Designing an antibody Fv against Hfq

This site asks a binder to cover exposed hydrophobic and aromatic side chains on β-strands while also accommodating an aspartate, a histidine and the polar backbone around a short helix. Burying the greasy parts generally pays, but burying a polar group without giving it a partner has a cost. The target is the RNA-binding protein Hfq from Pseudomonas syringae pv. tomato.

Target sequence: MSKGHSLQDPYLNTLRKEKVGVSIYLVNGIKLQGTIESFDQFVILLKNTVSQMVYKHAISTVVPVRPIRLPSATDADGADAEPGNA

Starting Fv: VH: QVQLVQSGAEVKKPGASVKVSCKASGYTFTSSIIHWVRQAPGQGLEWMGYISMRFNFAEYNQKFKDRVTMTRDTSTSTVYMELSSLRSEDTAVYYCARFDYKHMSLDYWGQGTLVTVSS VL: DVVMTQSPLSLPVTLGQPASISCRSSQSLVYSKGNNILHWFQQRPGQSPRRLIYKASNRASGVPDRFSGSGSGTDFTLKISRVEAEDVGVYYCSQTLQPLATFGGGTKVEIK

Structure prediction before any mutation:
Amino acid sequence: MSKGHSLQDPYLNTLRKEKVGVSIYLVNGIKLQGTIESFDQFVILLKNTVSQMVYKHAISTVVPVRPIRLPSATDADGADAEPGNA
Amino acid sequence: QVQLVQSGAEVKKPGASVKVSCKASGYTFTSSIIHWVRQAPGQGLEWMGYISMRFNFAEYNQKFKDRVTMTRDTSTSTVYMELSSLRSEDTAVYYCARFDYKHMSLDYWGQGTLVTVSS
Amino acid sequence: DVVMTQSPLSLPVTLGQPASISCRSSQSLVYSKGNNILHWFQQRPGQSPRRLIYKASNRASGVPDRFSGSGSGTDFTLKISRVEAEDVGVYYCSQTLQPLATFGGGTKVEIK
């Protein structure tokens, strides 16, 4: 997973829309688990028992519990809508 | 230019509540995060919590979570911090500060609001 | 929570001499290779804090080059190469690796 914002947007949006469980590994070794409730260019709102905000700059890896299929760049049905507007 | 302008000083009695405002200008308010930090007289900086304008979502320092509420009004570009059940140790200057995503730090601070809690 | 510990708590200095302030975090603040989410703030008497150094070693706009930051992982240092009268105040380190920000206890710099 890239720490960049633009390369992850279709990936994160698919995870959010399909409500796929994820493990988020932080750069300091902490592991968080939940589903992606919402996100923007800089942060992810992660939901499990409660919601918590996670800075994208603190993320090492996002691992879904199952494989997902990414939409093509020209088919992204929320990629250009989710950054900055969610 | 970015500005955070806070409401004026307040004097409160123990047990009361105070609501401090922080009006933002000079940037896109709805995509920002505002932190609240207080400083008791002669003391250091104590983080209280933040509110995300985009998600209308706040998280608080555990010390304050039962007494603090942070809200926003996007129509006036204003953030509020309300602290209830005031005690004398809540006497402090309360600051709002903006999180700068580019540099990952707090970049602009309000001028501070002195809240005095006394009998 | 990430605990930030500063030393010394009080730092009397002579004008024109160097000053050095230490900050230690309870957890690594590395976010990527060579990058640490540790910041320094200056608070002059009667004023709001102002950002001095961000991401361990980057001077904020308008900050004189006599200020420098260094360190990585858990150990960080702020240096003033030649202290001037306007440098009197309290200096704080802070981390924002996670949204729950924390601050060091502060170091008061005074001219002796």

All structures and outcomes here come from a model's predictions, and none was measured in an experiment. Binder residues are marked HC (heavy chain) or LC (light chain), and unmarked residues belong to Hfq. Numbering is sequential along each chain and follows no antibody scheme. Each mutant is made from, and compared with, the working design, meaning the best so far.

1. LC I37L scores about level with the starting design, which stays in place. Neither isomer makes steady contact with Hfq from this CDR-L1 position. Elsewhere, HC M104 picks up Y55 and LC Q98 picks up L26, while the LC T96 backbone loses its hydrogen bond to H57, for no clear net effect.

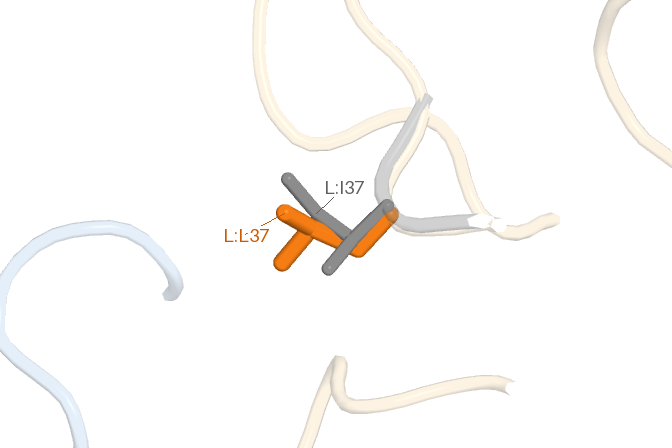
LC I37L, with the old side chain gray and the new one orange; Hfq residues, blue in close-ups, are too distant to appear here. Each close-up shows one of several predicted models, with close polar atoms joined by dashes; some don't hold up in repeat predictions, and the text doesn't count them.

2. HC F57I comes out far behind in the prediction and is dropped. The CDR-H2 phenylalanine lies across L45, S51, Q52 and M53 on the Hfq strands, and with isoleucine the model cannot place the binder reliably. A broad, flat ring probably covers this surface in a way that a smaller, branched side chain cannot.

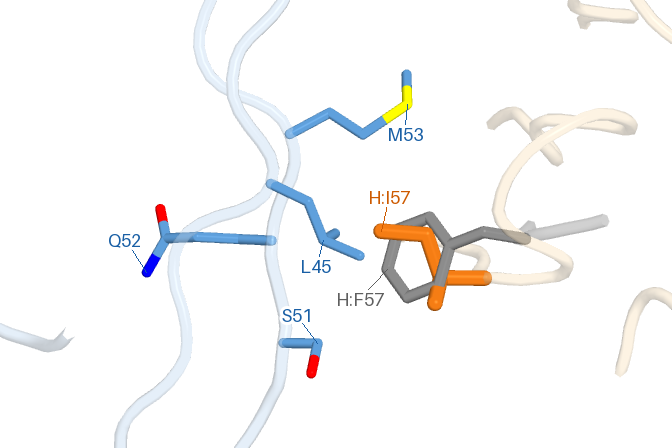
HC F57I beside Hfq L45, S51, Q52 and M53.

3. LC Y31Q is more likely to bind, by the model, and becomes the working design. Glutamine keeps this CDR-L1 position against H57, although its backbone hydrogen bond to K3 goes, as does the contact of HC F57 with M53. The gains are nearby: LC S32 now hydrogen bonds to the H57 backbone through both its side chain and its backbone, and the LC L97 backbone also bonds to H57. The slimmer residue may let these loops settle closer to the helix.

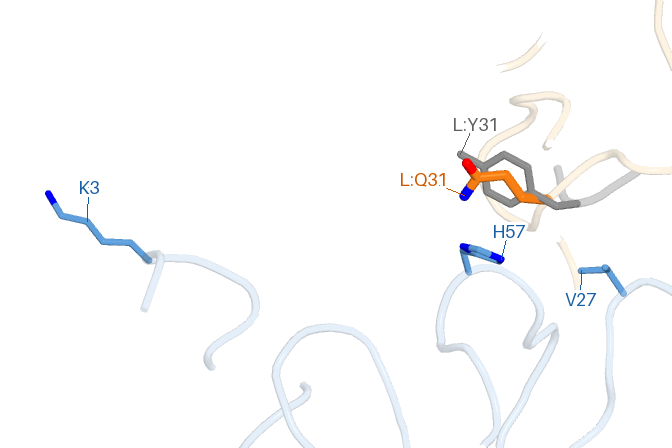
LC Y31Q with Hfq K3, V27 and H57.

4. HC Y101K/M104F leaves the prediction essentially unchanged and is not kept. In CDR-H3, the lysine retains the tyrosine's contact with F42 and adds a salt bridge to D40. The phenylalanine touches Y55 and H57, as the methionine does, and also reaches F42. The cost of stripping water from the charges may offset these additions, but the two mutations cannot be judged separately.

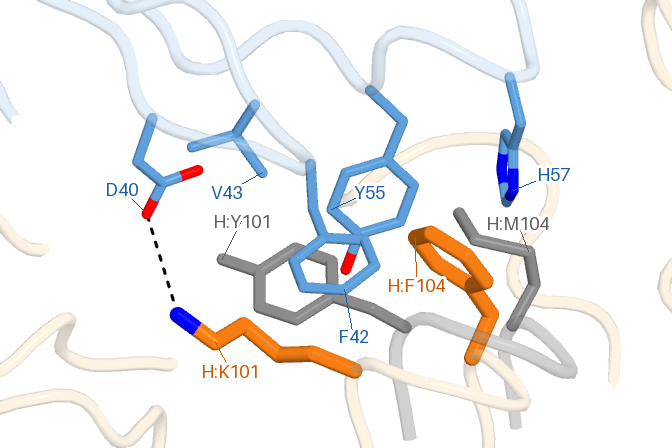
HC Y101K/M104F among Hfq D40, F42, V43, Y55 and H57.

5. LC Q98L is computed to be favorable and is carried forward. The CDR-L3 glutamine only grazes N28, I30 and Y55, and leucine sits just as lightly against L26, N28, Y55 and A58. Meanwhile, HC E59 loses its hydrogen bond to the M53 backbone. A nonpolar side chain may suit this partly hydrophobic spot, though such faint contacts do not really explain the gain.

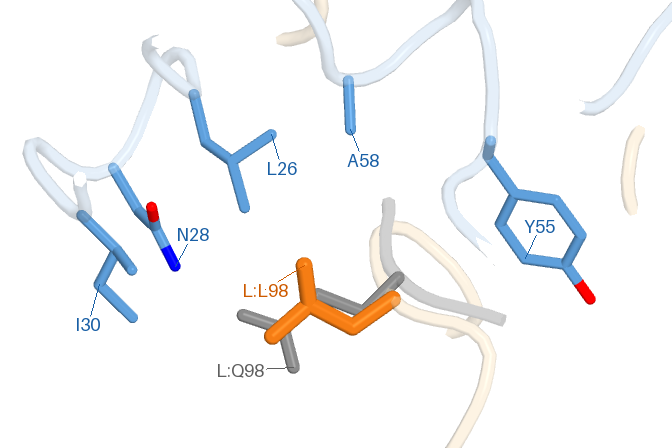
LC Q98L near Hfq L26, N28, I30, Y55 and A58.

6. HC F55T scores far below the working design and is discarded. This CDR-H2 ring rests on S38, F39, D40, V43 and L45, whereas the threonine mutant has no dependable docked arrangement. A short, polar side chain presumably leaves too much of that patch uncovered.

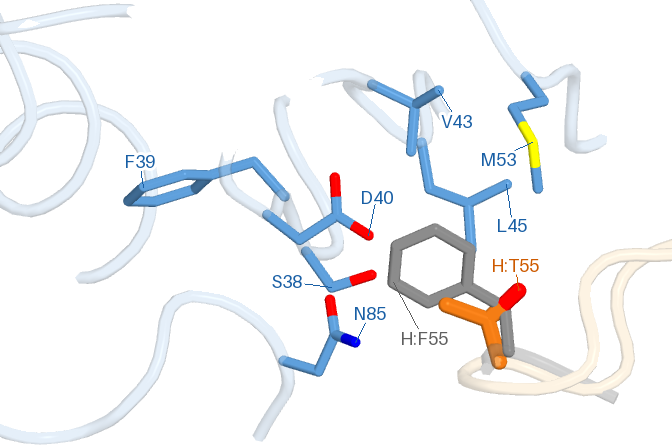
HC F55T with nearby Hfq residues, including S38, F39, D40, V43 and L45.

7. LC T96Q makes little computed difference, so threonine stays. A hydrogen bond from this CDR-L3 residue's backbone to H57 gives way to glancing contact with Y55 and H57. The same bond disappears without a clear penalty in the first mutant, which suggests it is dispensable.

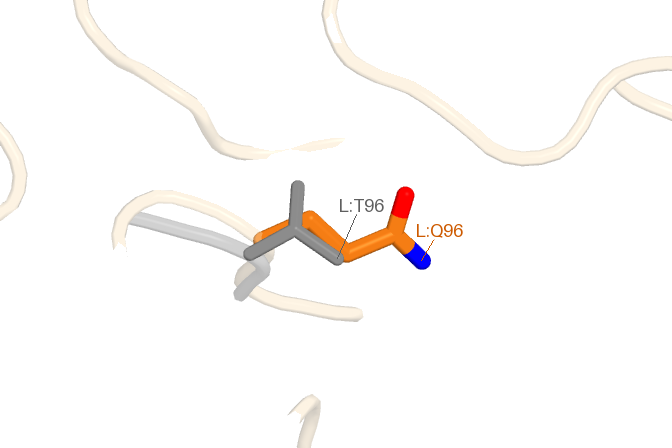
LC T96Q, with no Hfq residue near enough to be drawn.

8. HC Y101N/LC S32N comes out ahead in the prediction, and both mutations join the working design. HC N101 touches F42, as the tyrosine does. LC N32 keeps the backbone-to-backbone bond with H57, while its side chain bonds to the backbone of K56 and I59 in place of serine's bond to H57. It also nestles against H57 and I59, and HC E59 regains its bond to the M53 backbone. An amide reaches farther than a hydroxyl and pairs well with exposed peptide groups, which is a plausible source of the gain, but neither mutation is tested alone.

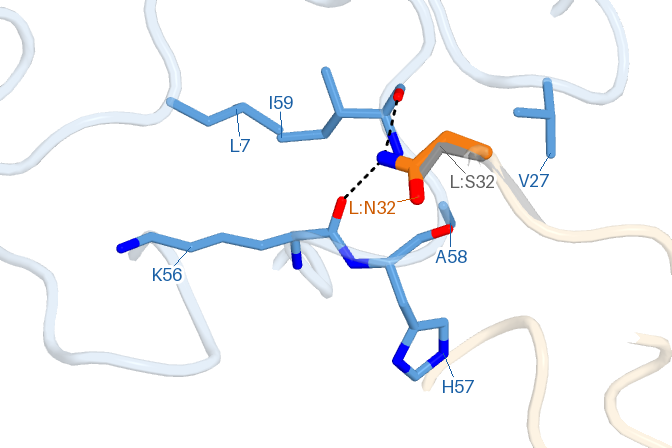
LC S32N with Hfq L7, V27, K56, H57, A58 and I59.

9. HC N101M roughly ties with the working design and is not adopted. Methionine meets F42 just as asparagine does, so a greasier side chain here appears to buy nothing.

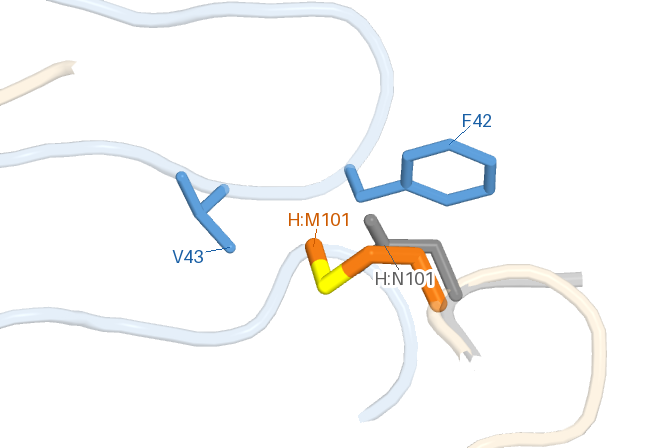
HC N101M next to Hfq F42 and V43.

10. HC I34V is computed to be neutral, and isoleucine remains. This CDR-H1 position has no lasting contact with Hfq in either form, consistent with the lost methyl group mattering little.

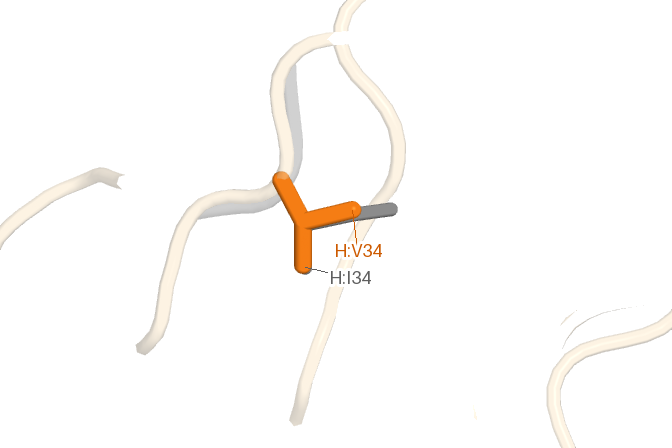
HC I34V, with no Hfq residue within drawing distance.

11. HC K102E is about as likely to bind as the working design, by the model, and is set aside. The CDR-H3 lysine has no steady partner, and glutamate merely brushes F42, while HC E59 loses its bond to the M53 backbone. Tolerance of a charge reversal suggests that this position is peripheral.

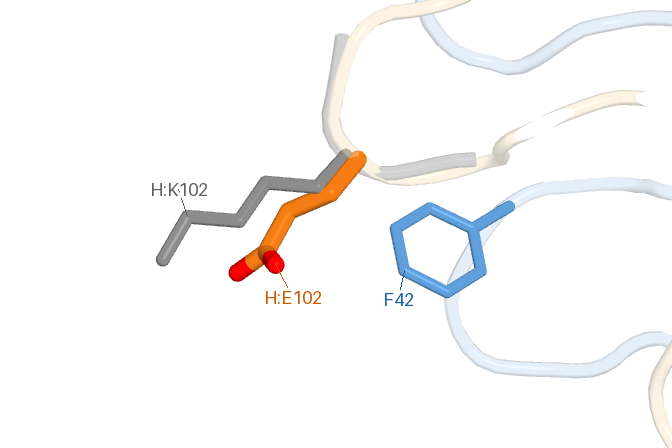
HC K102E near Hfq F42.

12. HC F55L is computed to be strongly unfavorable, so phenylalanine is retained. Leucine still reaches F39 and D40 but gives up S38 and V43. The losses spread to the HC R54 salt bridge with D40, the HC I33 contact with M53 and the HC F99 contact with Y55. A new hydrogen bond from HC S52 to D40 and a contact between LC L98 and N28 do not compensate. Taken with the threonine result, this suggests that the ring's size and shape help seat the heavy chain, and that hydrophobicity alone is not enough.

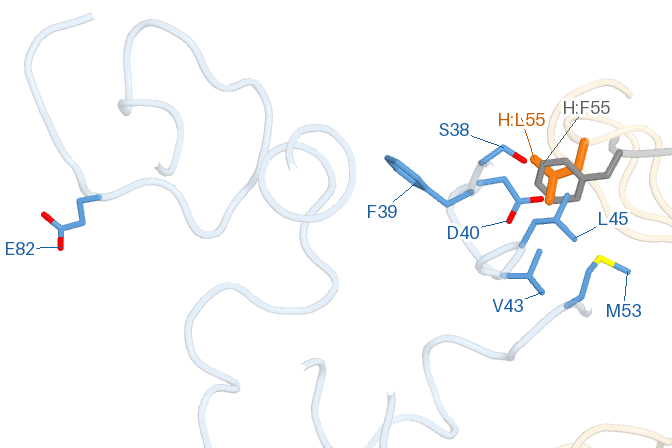
HC F55L with nearby Hfq residues, including S38, F39, D40 and V43.

13. HC N101W scores on a par with the working design and is not taken up. Tryptophan extends the contact from F42 to V43 and Y55, yet the wider coverage brings no predicted benefit. The contacts do not show why.

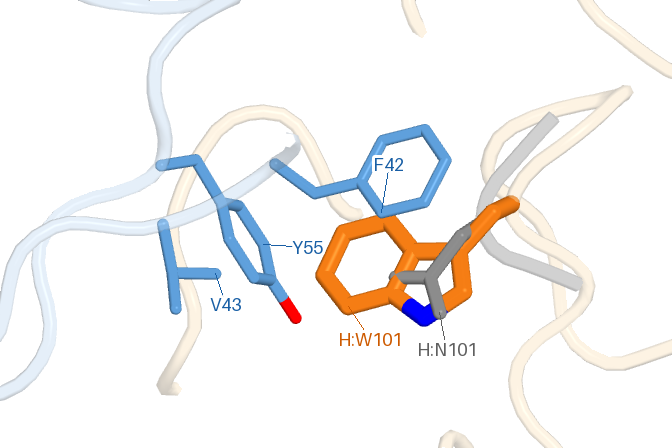
HC N101W beside Hfq F42, V43 and Y55.

14. LC Q31F/I37L is much less likely to bind, by the model, and neither mutation is kept. In the working design, LC Q31 lies against H57 and LC I37 skims it. The mutant yields no trustworthy complex to compare. Since LC I37L alone is neutral in the starting design, suspicion falls on the phenylalanine, although the background has since changed.

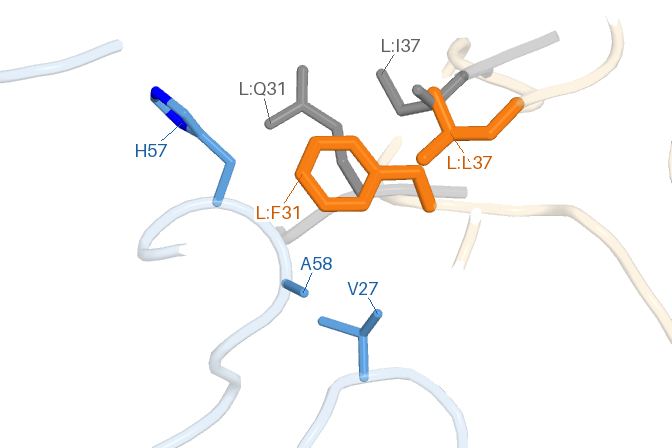
LC Q31F/I37L with Hfq V27, H57 and A58.

15. HC S52N/LC Q31F falls far behind in the prediction and is rejected. Beforehand, HC S52 in CDR-H2 makes marginal contact with M53 and LC Q31 rests on H57; afterward, the binder's placement is uncertain. LC Q31F is shared with the previous mutant but never isolated, so HC S52N may contribute. Tyrosine at LC 31 does dock but also trails glutamine, so a ring there may hinder the loop's approach to the helix.

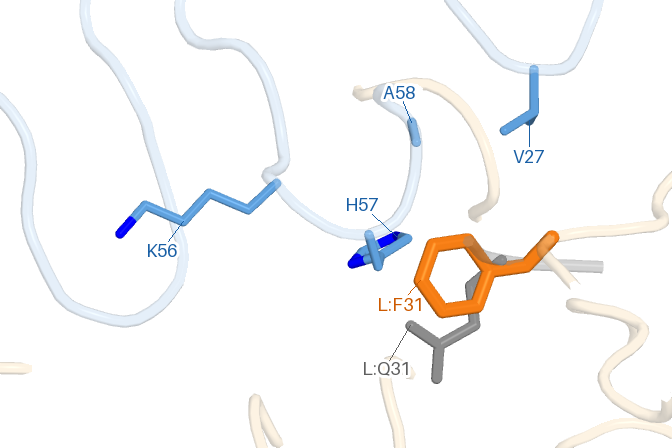
LC Q31F with Hfq V27, K56, H57 and A58.

16. LC V30I neither gains nor loses appreciably in the prediction, and valine stays. Both side chains only just reach V27 from CDR-L1, so the extra carbon seems to find nothing useful to cover.

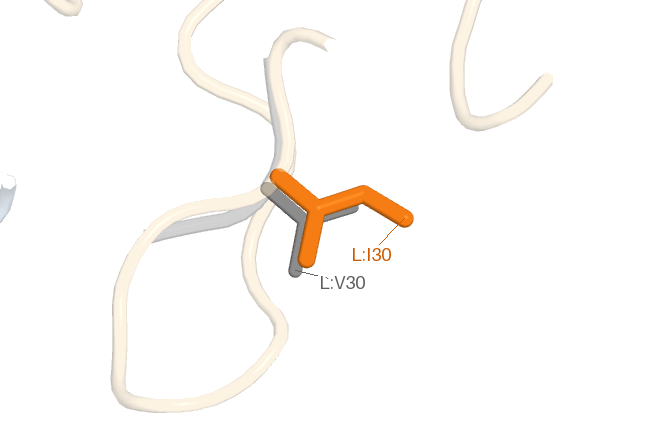
LC V30I, with no Hfq residue close enough to be shown.

17. HC M53L scores about the same as the working design and is left out. Unlike its CDR-H2 neighbors HC R54 and HC F55, this position does not steadily engage Hfq with either side chain. The bond from HC E59 to the backbone of Hfq M53 is lost, again without evident cost.

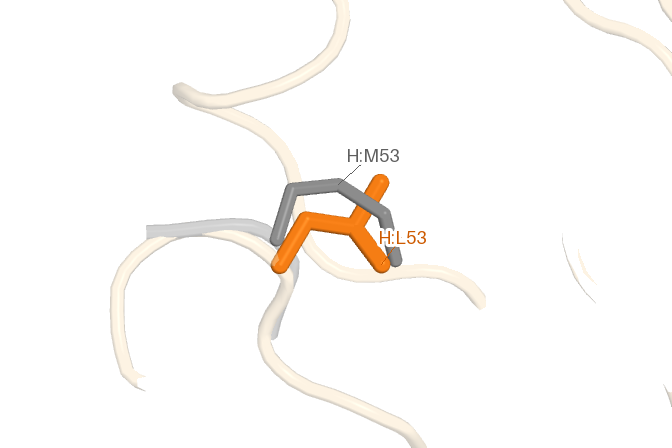
HC M53L, with no Hfq residue in drawing range.

The best design overall carries HC Y101N and LC Y31Q/S32N/Q98L. It scores far above the start, and the model is moderately confident in its interface.

Final Fv: VH: QVQLVQSGAEVKKPGASVKVSCKASGYTFTSSIIHWVRQAPGQGLEWMGYISMRFNFAEYNQKFKDRVTMTRDTSTSTVYMELSSLRSEDTAVYYCARFDNKHMSLDYWGQGTLVTVSS VL: DVVMTQSPLSLPVTLGQPASISCRSSQSLVQNKGNNILHWFQQRPGQSPRRLIYKASNRASGVPDRFSGSGSGTDFTLKISRVEAEDVGVYYCSQTLLPLATFGGGTKVEIK

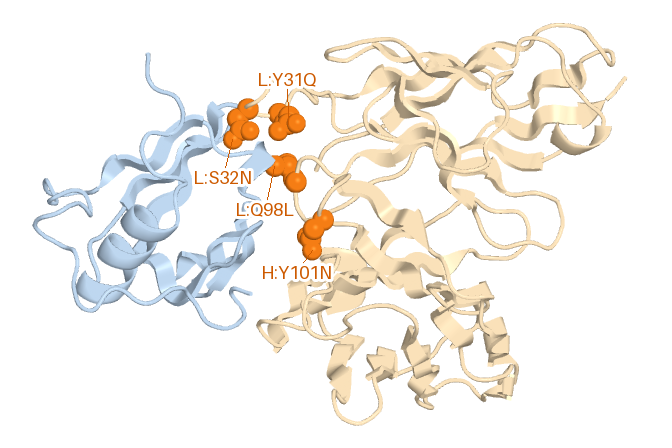
The final complex, with Hfq pale blue, the binder pale orange and the side chains that differ from the start as orange spheres.

On the Hfq strands and the adjoining loop, the predictions favor phenylalanine at both HC 55 and HC 57, the first over S38, F39, D40 and V43 and the second over L45, S51, Q52 and M53. Around them, HC R54 pairs with D40, HC I33 and HC Y50 cover M53, and HC F99 and LC P99 meet Y55, although these supporting residues are not tested by mutation.

At the helix, the predictions favor amides: glutamine at LC 31 against H57, and asparagine at LC 32 bonding to the backbone of K56, H57 and I59, with the caveat that the latter arrives together with HC Y101N. Leucine is preferred to glutamine at LC 98, while HC 101 accepts small polar and large nonpolar side chains alike.

By the model, the things to avoid are smaller, nonaromatic replacements for either CDR-H2 phenylalanine and, probably, a ring at LC 31. Extra bulk or charge in CDR-H3 near F42 can add contacts without making binding any more likely in the prediction.